The target was [ribosomal protein bS18]-alanine N-acetyltransferase from Fastidiosibacteraceae.

Target sequence: MTINIRLAQTKDVPALIEIENALFNGDKLSKAQFYYHIRSLKNELFVAYEHHEITGYILLFIHRHSARIYSLAVSPNHQGKGIACELMMHTIHHLGANIRNVFLEVNTNNLKAIHLYQKLGFGVSKTIHNYYDNGDSAYRMKKALTQT

Starting minibinder sequence: MTLRSVTLEAIPDGGLYYARVEFETDEESYELETDRFEKPTSRDDIGQILLDERIRLSNGDIAYVEIFHRSYNHVEAIVEIDDGEAIHAFAEIR

Predicted starting complex, target first:
């Protein structure tokens, strides 16, 4: 077990850009935005790493009692190793006690991701039409964290 | 106070947009508007906060209101009163 997860640091930005370039064709988070998210008190950006190589990241936006997974990416060279699942479990486990719900959106056609999220306790709460730039729909999925 | 409903509109205005959120409690209703914004053109614009306000209601409760870019084609509002359950509303940027 060599996969570790920590908060992103500014030194990680070149590797995060490489992951973005490898996964996304023209709709990528910029260098400036990665620096912004690393410095933000409202966002949490975690990286997965293995022997000093950044293998994936997860970006969450925090809104009082809700967290929203905005971006989750795994380097193509490290896919199929459960890194996305570990990133999600780690970050959800370390959310503040005041967080009651976690949300995400996923393309309705991305059955593999939907099944992963369902296994992690997310359920579909809404369909949002025309969500993506190409007009595809998204499911909003929700996981409740606190039983108070 | 109990949050009953949240409605959100994205309103075109001279090549730009603004968003209007209305929320209703069991006793009162409130309306807030963002400044003008452009429709997102890149992932960097997604998640950008357009409004982040705290409103003291007549009974002293605090309503928390946020509006942000949810996707290229949507804004989202989240409204929550004190520690009550939040209501999420979506509006398409036509």
């Amino acid at each position: 077990m060599t996969i570790n997860i920590r908060l992103a640091q500014t030194k990680d930005v070149p590797a995060l850009i490489e992951i973005e370039n490898a996964l996304f064709n023209g709709d990528k988070l910029s260098k400036a935005q990665f620096y912004y998210h690393i410095r933000s008190l409202k966002n949490e950006l975690f990286v997965a790493y293995e022997h000093h190589e950044i293998t994936g990241y997860i970006l969450l936006f925090i809104h009082r009692h809700s967290a929203r997974i905005y971006s989750l990416a795994v380097s193509p060279n490290h896919q199929g190793k459960g890194i996305a699942c570990e990133l999600m479990m780690h970050t959800i486990h370390h959310l503040g006690a005041n967080i009651r719900n976690v949300f995400l959106e996923v393309n309705t056609n991305n059955l593999k991701a939907i099944h992963l999220y369902q296994k992690l306790g997310f359920g579909v709460s809404k369909t949002i039409h025309n969500y993506y730039d190409n007009g595809d729909s998204a499911y909003r999925m929700k996981k409740a964290l606190t039983q108070t | 106070m109990t949050l009953r409903s949240v409605t959100l509109e994205a309103i075109p205005d001279g090549g730009l947009y603004y968003a209007r959120v209305e929320f209703e409690t069991d006793e009162e209703s409130y309306e807030l508007e963002t400044d003008r914004f452009e429709k997102p053109t890149s992932r960097d614009d997604i998640g950008q906060i357009l409004l982040d306000e705290r409103i003291r209601l007549s009974n002293g409760d605090i309503a928390y209101v946020e509006i942000f870019h949810r996707s290229y084609n949507h804004v989202e509002a989240i409204v929550e009163i004190d520690d009550g359950e939040a209501i999420h509303a979506f509006a398409e940027i036509r």

Every structure and outcome described here was computed, and none was measured.

The first mutant changed the binder's R to V at position 43, I to G at 49, E to R at 66 and I to T at 78. It was a poorer predicted binder than the starting design. Originally, loop residue R43 had formed a salt bridge with target E20 and a hydrogen bond with target S71, while strand residues E66 and I78 lay against target H63. The mutant could not be placed reliably on the target, so its contacts were unknown.

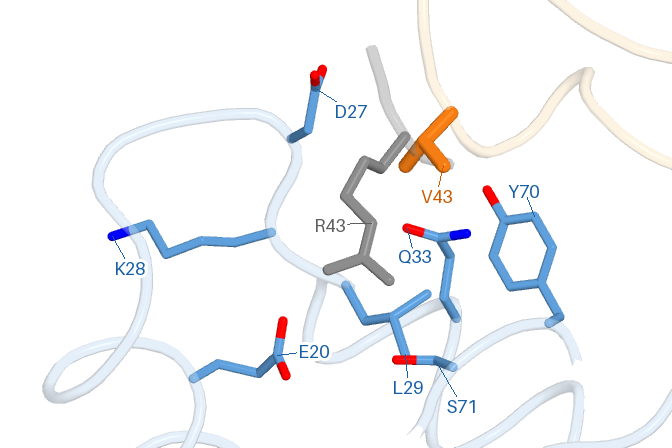
R to V at position 43, with the old side chain gray, the new one orange, and target residues including E20, D27 and S71 blue. Here and below, any dashes link polar atoms that lie close in one sampled model; the text follows the consensus of the predictions, so the two can differ.

Pairing R to V at position 43 with D to S at 44 lowered predicted affinity. Next to R43 in the loop, D44 had hydrogen-bonded to target S30 and rested against target Q33. No dependable complex emerged, which suggested that this loop helped seat the binder.

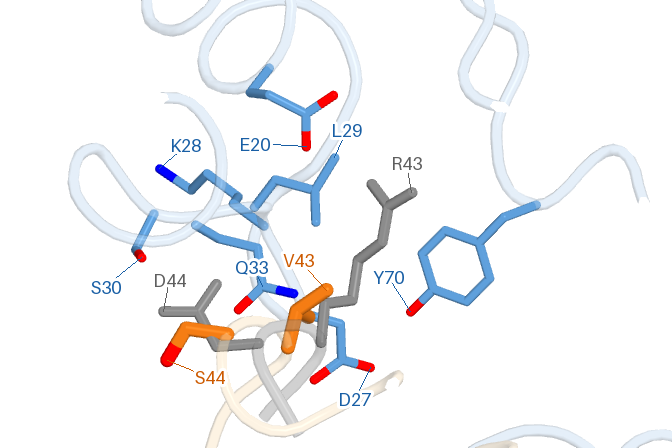
R to V at position 43 and D to S at 44, with target E20, S30 and Q33.

With Y to L at position 72 and E to F at 92, computed binding went down. Binder Y72 had hydrogen-bonded to target D27, and binder E92 to target N130. Neither hydrophobic replacement could supply such a side-chain bond, but the modelled complex was too uncertain to confirm that explanation.

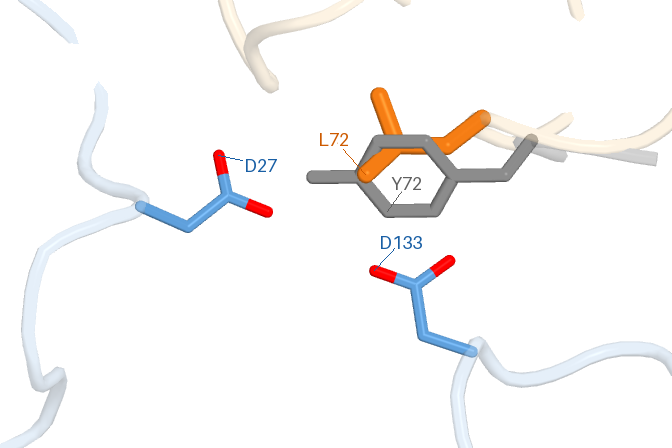
Y to L at position 72, with target D27 and D133.

The next mutant combined R to Q at position 43, E to F at 80, D to E at 82 and E to S at 85, and came out behind in the prediction. It removed the charges that had paired binder R43 with target E20 and binder E80 with target R64. Either loss might have mattered, though no trustworthy placement was available to tell. The starting design remained the running best.

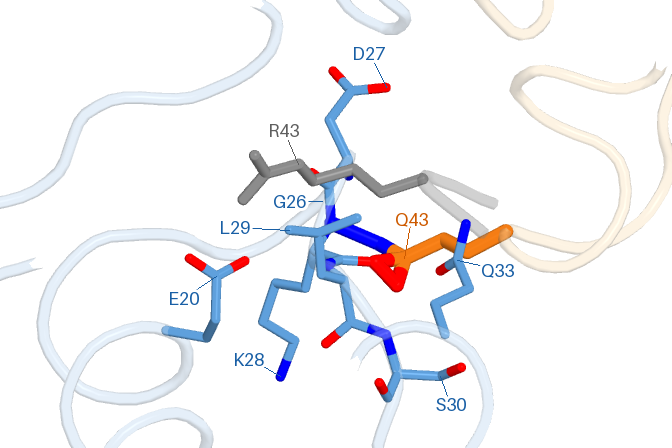
R to Q at position 43, with target E20, D27 and L29.

Substituting R to M at position 70 and H to Y at 74 gave a far better predicted binder, which became the running best. Binder R70 had made a salt bridge with target E105, but also sat close to the target's positive R68 and R140. Methionine kept the backbone hydrogen bonds to target R68 and Y131 and nestled against target E105, I128 and Y131. On the neighbouring strand, Y74 retained the histidine's contacts with target I128 and H129 and added packing against Y131. Relief of repulsion and fuller packing were both plausible causes, and neither substitution was tested alone.

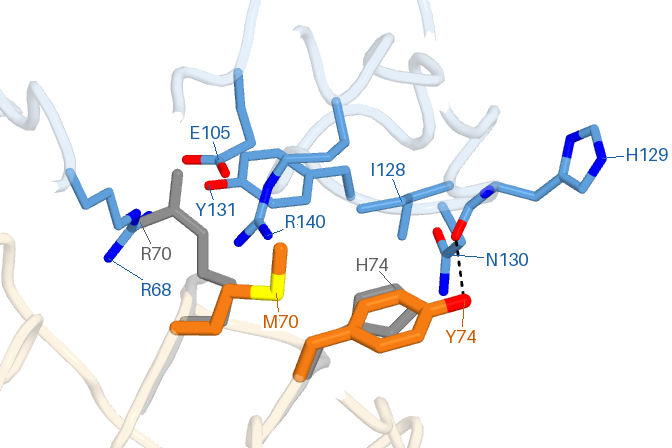
R to M at position 70 and H to Y at 74, with target R68, E105, I128, Y131 and R140.

D to Q at position 52, N to Q at 73, H to L at 88 and F to E at 90 together made predicted affinity fall steeply. Binder Q52 lost the salt bridge to target K42, and Q73 traded hydrogen bonds to the target's backbone for one to its D133. Binder L88 still touched target F103. Where the F90 ring had lain against target K126 and R140, glutamate formed salt bridges with both. These new charge pairs evidently did not offset the combined changes.

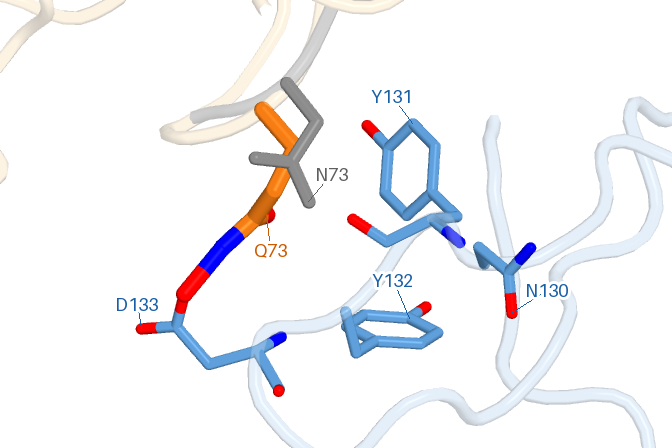
N to Q at position 73, with target N130, Y132 and D133.

The single substitution D to H at position 44 was predicted to bind worse. Histidine leaned on target Q33 and Y36 but gave up the hydrogen bonds to the side chain and backbone of target S30. A compact hydrogen-bond acceptor seemed to suit this site better than a ring.

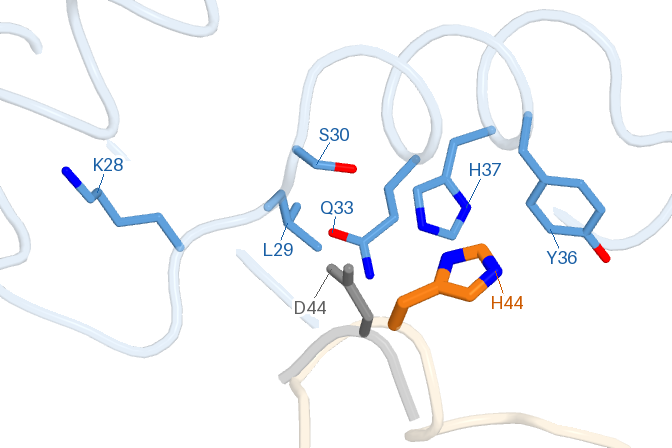
D to H at position 44, with target S30, Q33 and Y36.

A mutant carrying I to D at position 46, E to Q at 76, E to S at 80 and H to V at 88 came out far behind in the prediction. Binder D46 gained a salt bridge with target R68. However, Q76 lost the bridge to target R140, S80 made only a hydrogen bond to target R64, and V88 no longer reached target F103. Backbone hydrogen bonds from binder M70 and G84 also disappeared, so the damage could not be traced to one position.

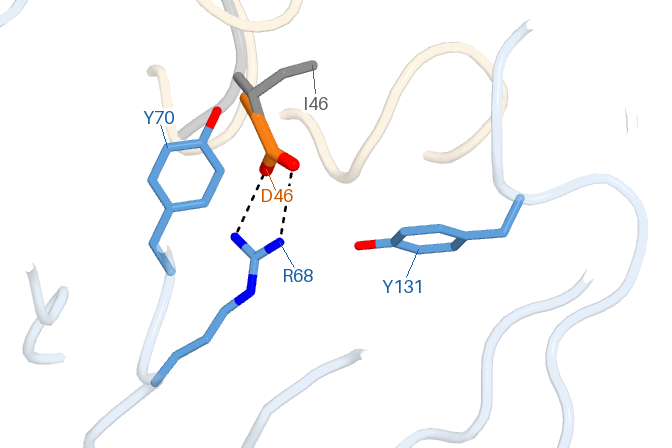
I to D at position 46, with target R68, Y70 and Y131.

With E to K at position 80 alone, computed binding went down. The glutamate's salt bridge with target R64 gave way to simple packing against target H65, and binder D82 and D83 also lost their bonds to R64. Reversing one charge appeared to unsettle the whole acidic cluster around that arginine.

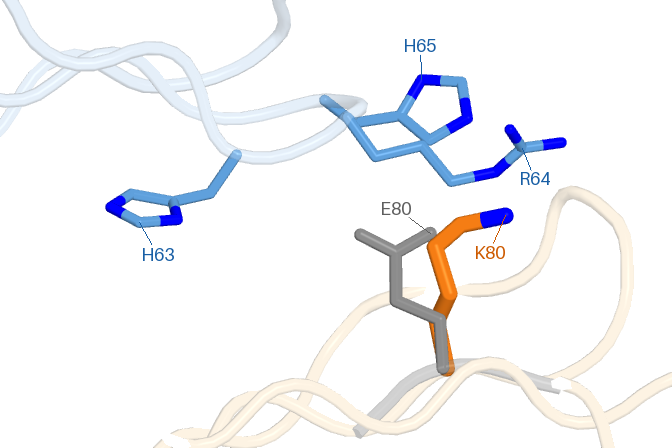
E to K at position 80, with target H63, R64 and H65.

Changing only R to M at position 43 produced a far poorer predicted binder. Methionine still lay along target D27, K28 and L29, but the salt bridge to target E20 and the hydrogen bonds to target Y70 and S71 were gone. This implied that a long side chain was not enough without arginine's charged, hydrogen-bonding tip.

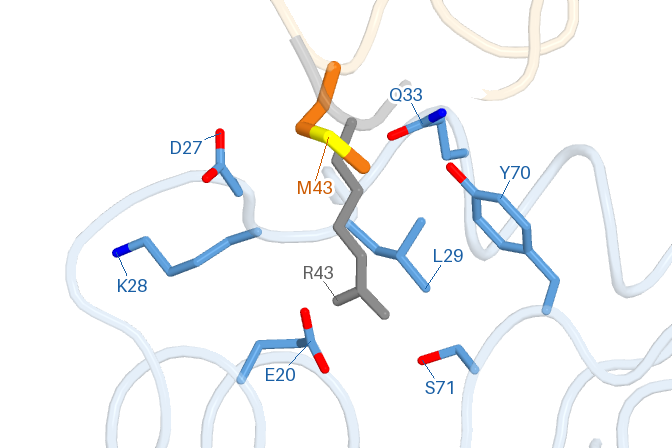
R to M at position 43, with target E20, L29, Y70 and S71.

D to E at position 52 with Y to M at 72 left predicted affinity about the same, and neither was kept. Binder E52 preserved the salt bridge with target K42. M72 lost the tyrosine's hydrogen bond and only grazed target D27 and D133, hinting that the ring had contributed little.

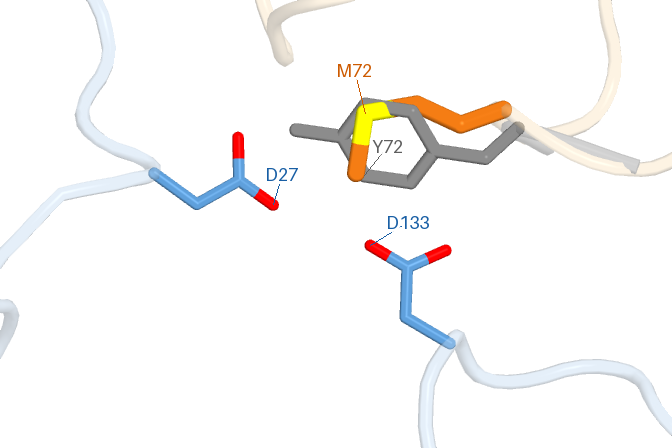
Y to M at position 72, with target D27 and D133.

After Y to K at position 72, predicted affinity rose, and the lysine joined M70 and Y74 in the running best. It formed salt bridges with both target D27 and D133, where tyrosine had offered a hydrogen bond and packing. A positive charge apparently suited this acidic pair better than a neutral side chain did.

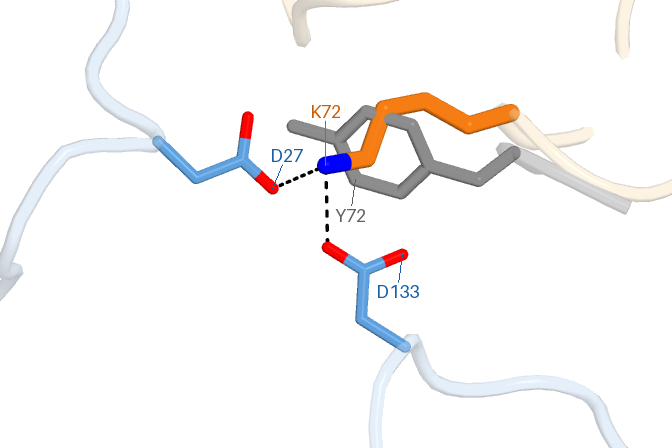
Y to K at position 72, with target D27 and D133.

E to A at position 76 came out roughly level in the prediction and was not carried forward. The salt bridge to target R140 vanished, while binder H88 picked up a hydrogen bond to that arginine. Either the bridge was worth little or the new bond compensated for it.

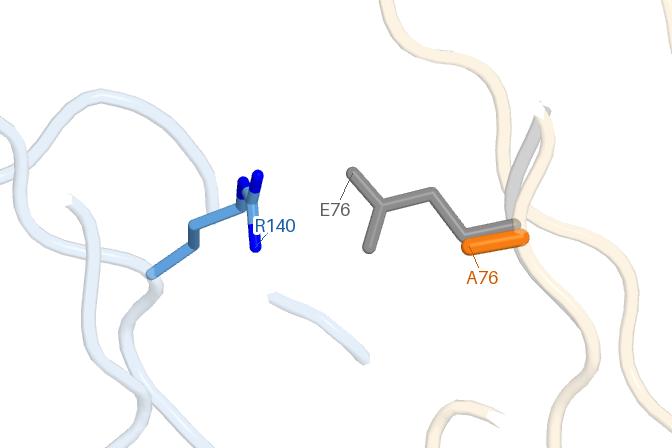
E to A at position 76, with target R140.

The combination of R to K at position 43, E to D at 66, S to Y at 71 and N to M at 73 was predicted to bind far worse. Although still positive, binder K43 did not reproduce the bonds to target E20 and S71. The shorter D66 lost hold of target H63, and M73 dropped the hydrogen bonds to the target's backbone at N130 and Y131. Binder Y71 added a hydrogen bond to target D27 and more packing, seemingly too little to balance those losses.

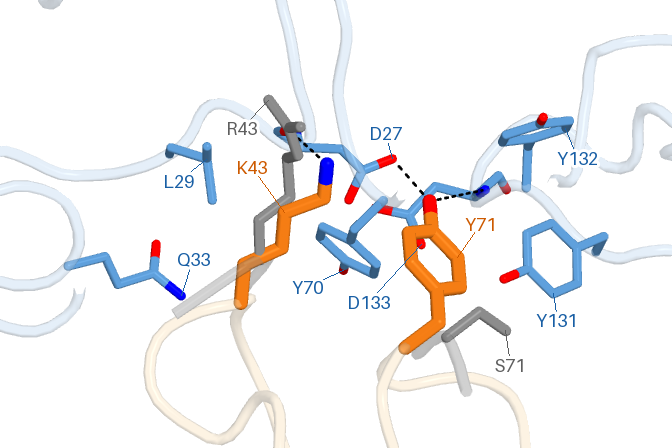
R to K at position 43 and S to Y at 71, with target D27, Y70, Y131 and Y132.

With G to S at position 47, S to D at 71, E to K at 80 and E to L at 85, computed binding went down sharply. The prediction settled on no reliable arrangement, leaving the new contacts unknown. Binder G47 and E85 had only brushed the target, and S71 had rested on target Y131. Lysine at 80 had already been unfavorable alone and probably contributed again.

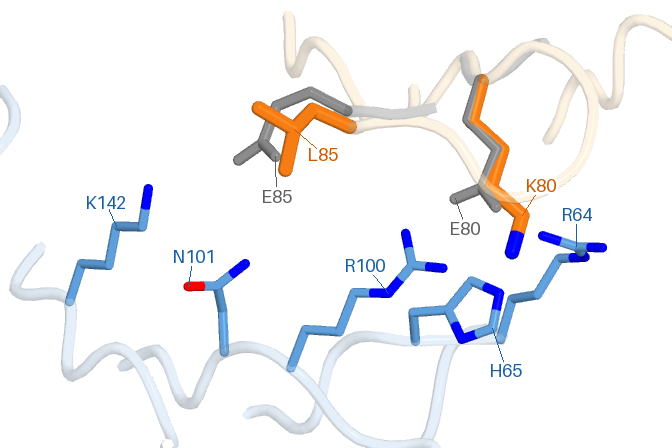
E to K at position 80 and E to L at 85, overlaid on the earlier design's pose, with target R64, H65 and K142.

Another mutant brought together L to V at position 50, I to V at 55, H to P at 69 and M to N at 70. It came out ahead in the prediction and became the running best. Binder N70 gave up packing against target I128 but hydrogen-bonded to target E105 and Y131, while keeping the backbone bond to target R68. Positions 50 and 55 had no lasting target contact before or after, and position 69 only skimmed target R68. The asparagine's bonds offered the most visible explanation, although the other substitutions could have acted through the binder's fold.

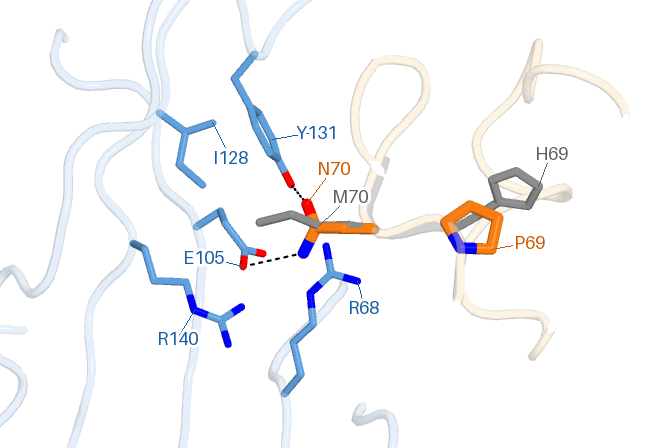
M to N at position 70 and H to P at 69, with target R68, E105 and Y131.

That mutant was the best overall and a far better predicted binder than the start. It carried V50, V55, P69, N70, K72 and Y74, and its interface was modelled with confidence.

Final sequence: MTLRSVTLEAIPDGGLYYARVEFETDEESYELETDRFEKPTSRDDIGQIVLDERVRLSNGDIAYVEIFPNSKNYVEAIVEIDDGEAIHAFAEIR

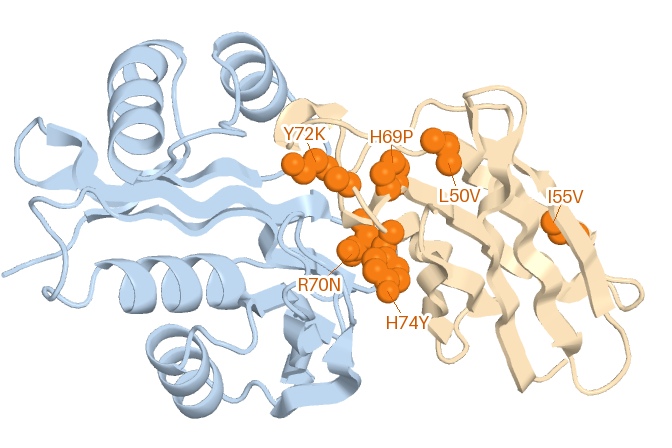
The whole final complex, with the target pale blue, the binder pale orange and the side chains that differ from the start as orange spheres.

Taken together, the predictions favored arginine at binder position 43, reaching target E20 and S71, and aspartate at 44, bonded to target S30. They also favored lysine at 72 between target D27 and D133, and glutamate at 80, joined by binder D82 and D83 around target R64. With less certainty, because the substitutions came in groups, they preferred an uncharged residue at 70, especially asparagine, and tyrosine at 74 against target I128 and Y131. The best design also retained F68 and I78 against target H63, H88 against target F103, and F90 against target K126, I128 and R140, whereas the acid at binder position 76 appeared dispensable. The predictions argued against replacing binder R43, putting histidine at 44, or placing a positive charge at 80 beside target R64.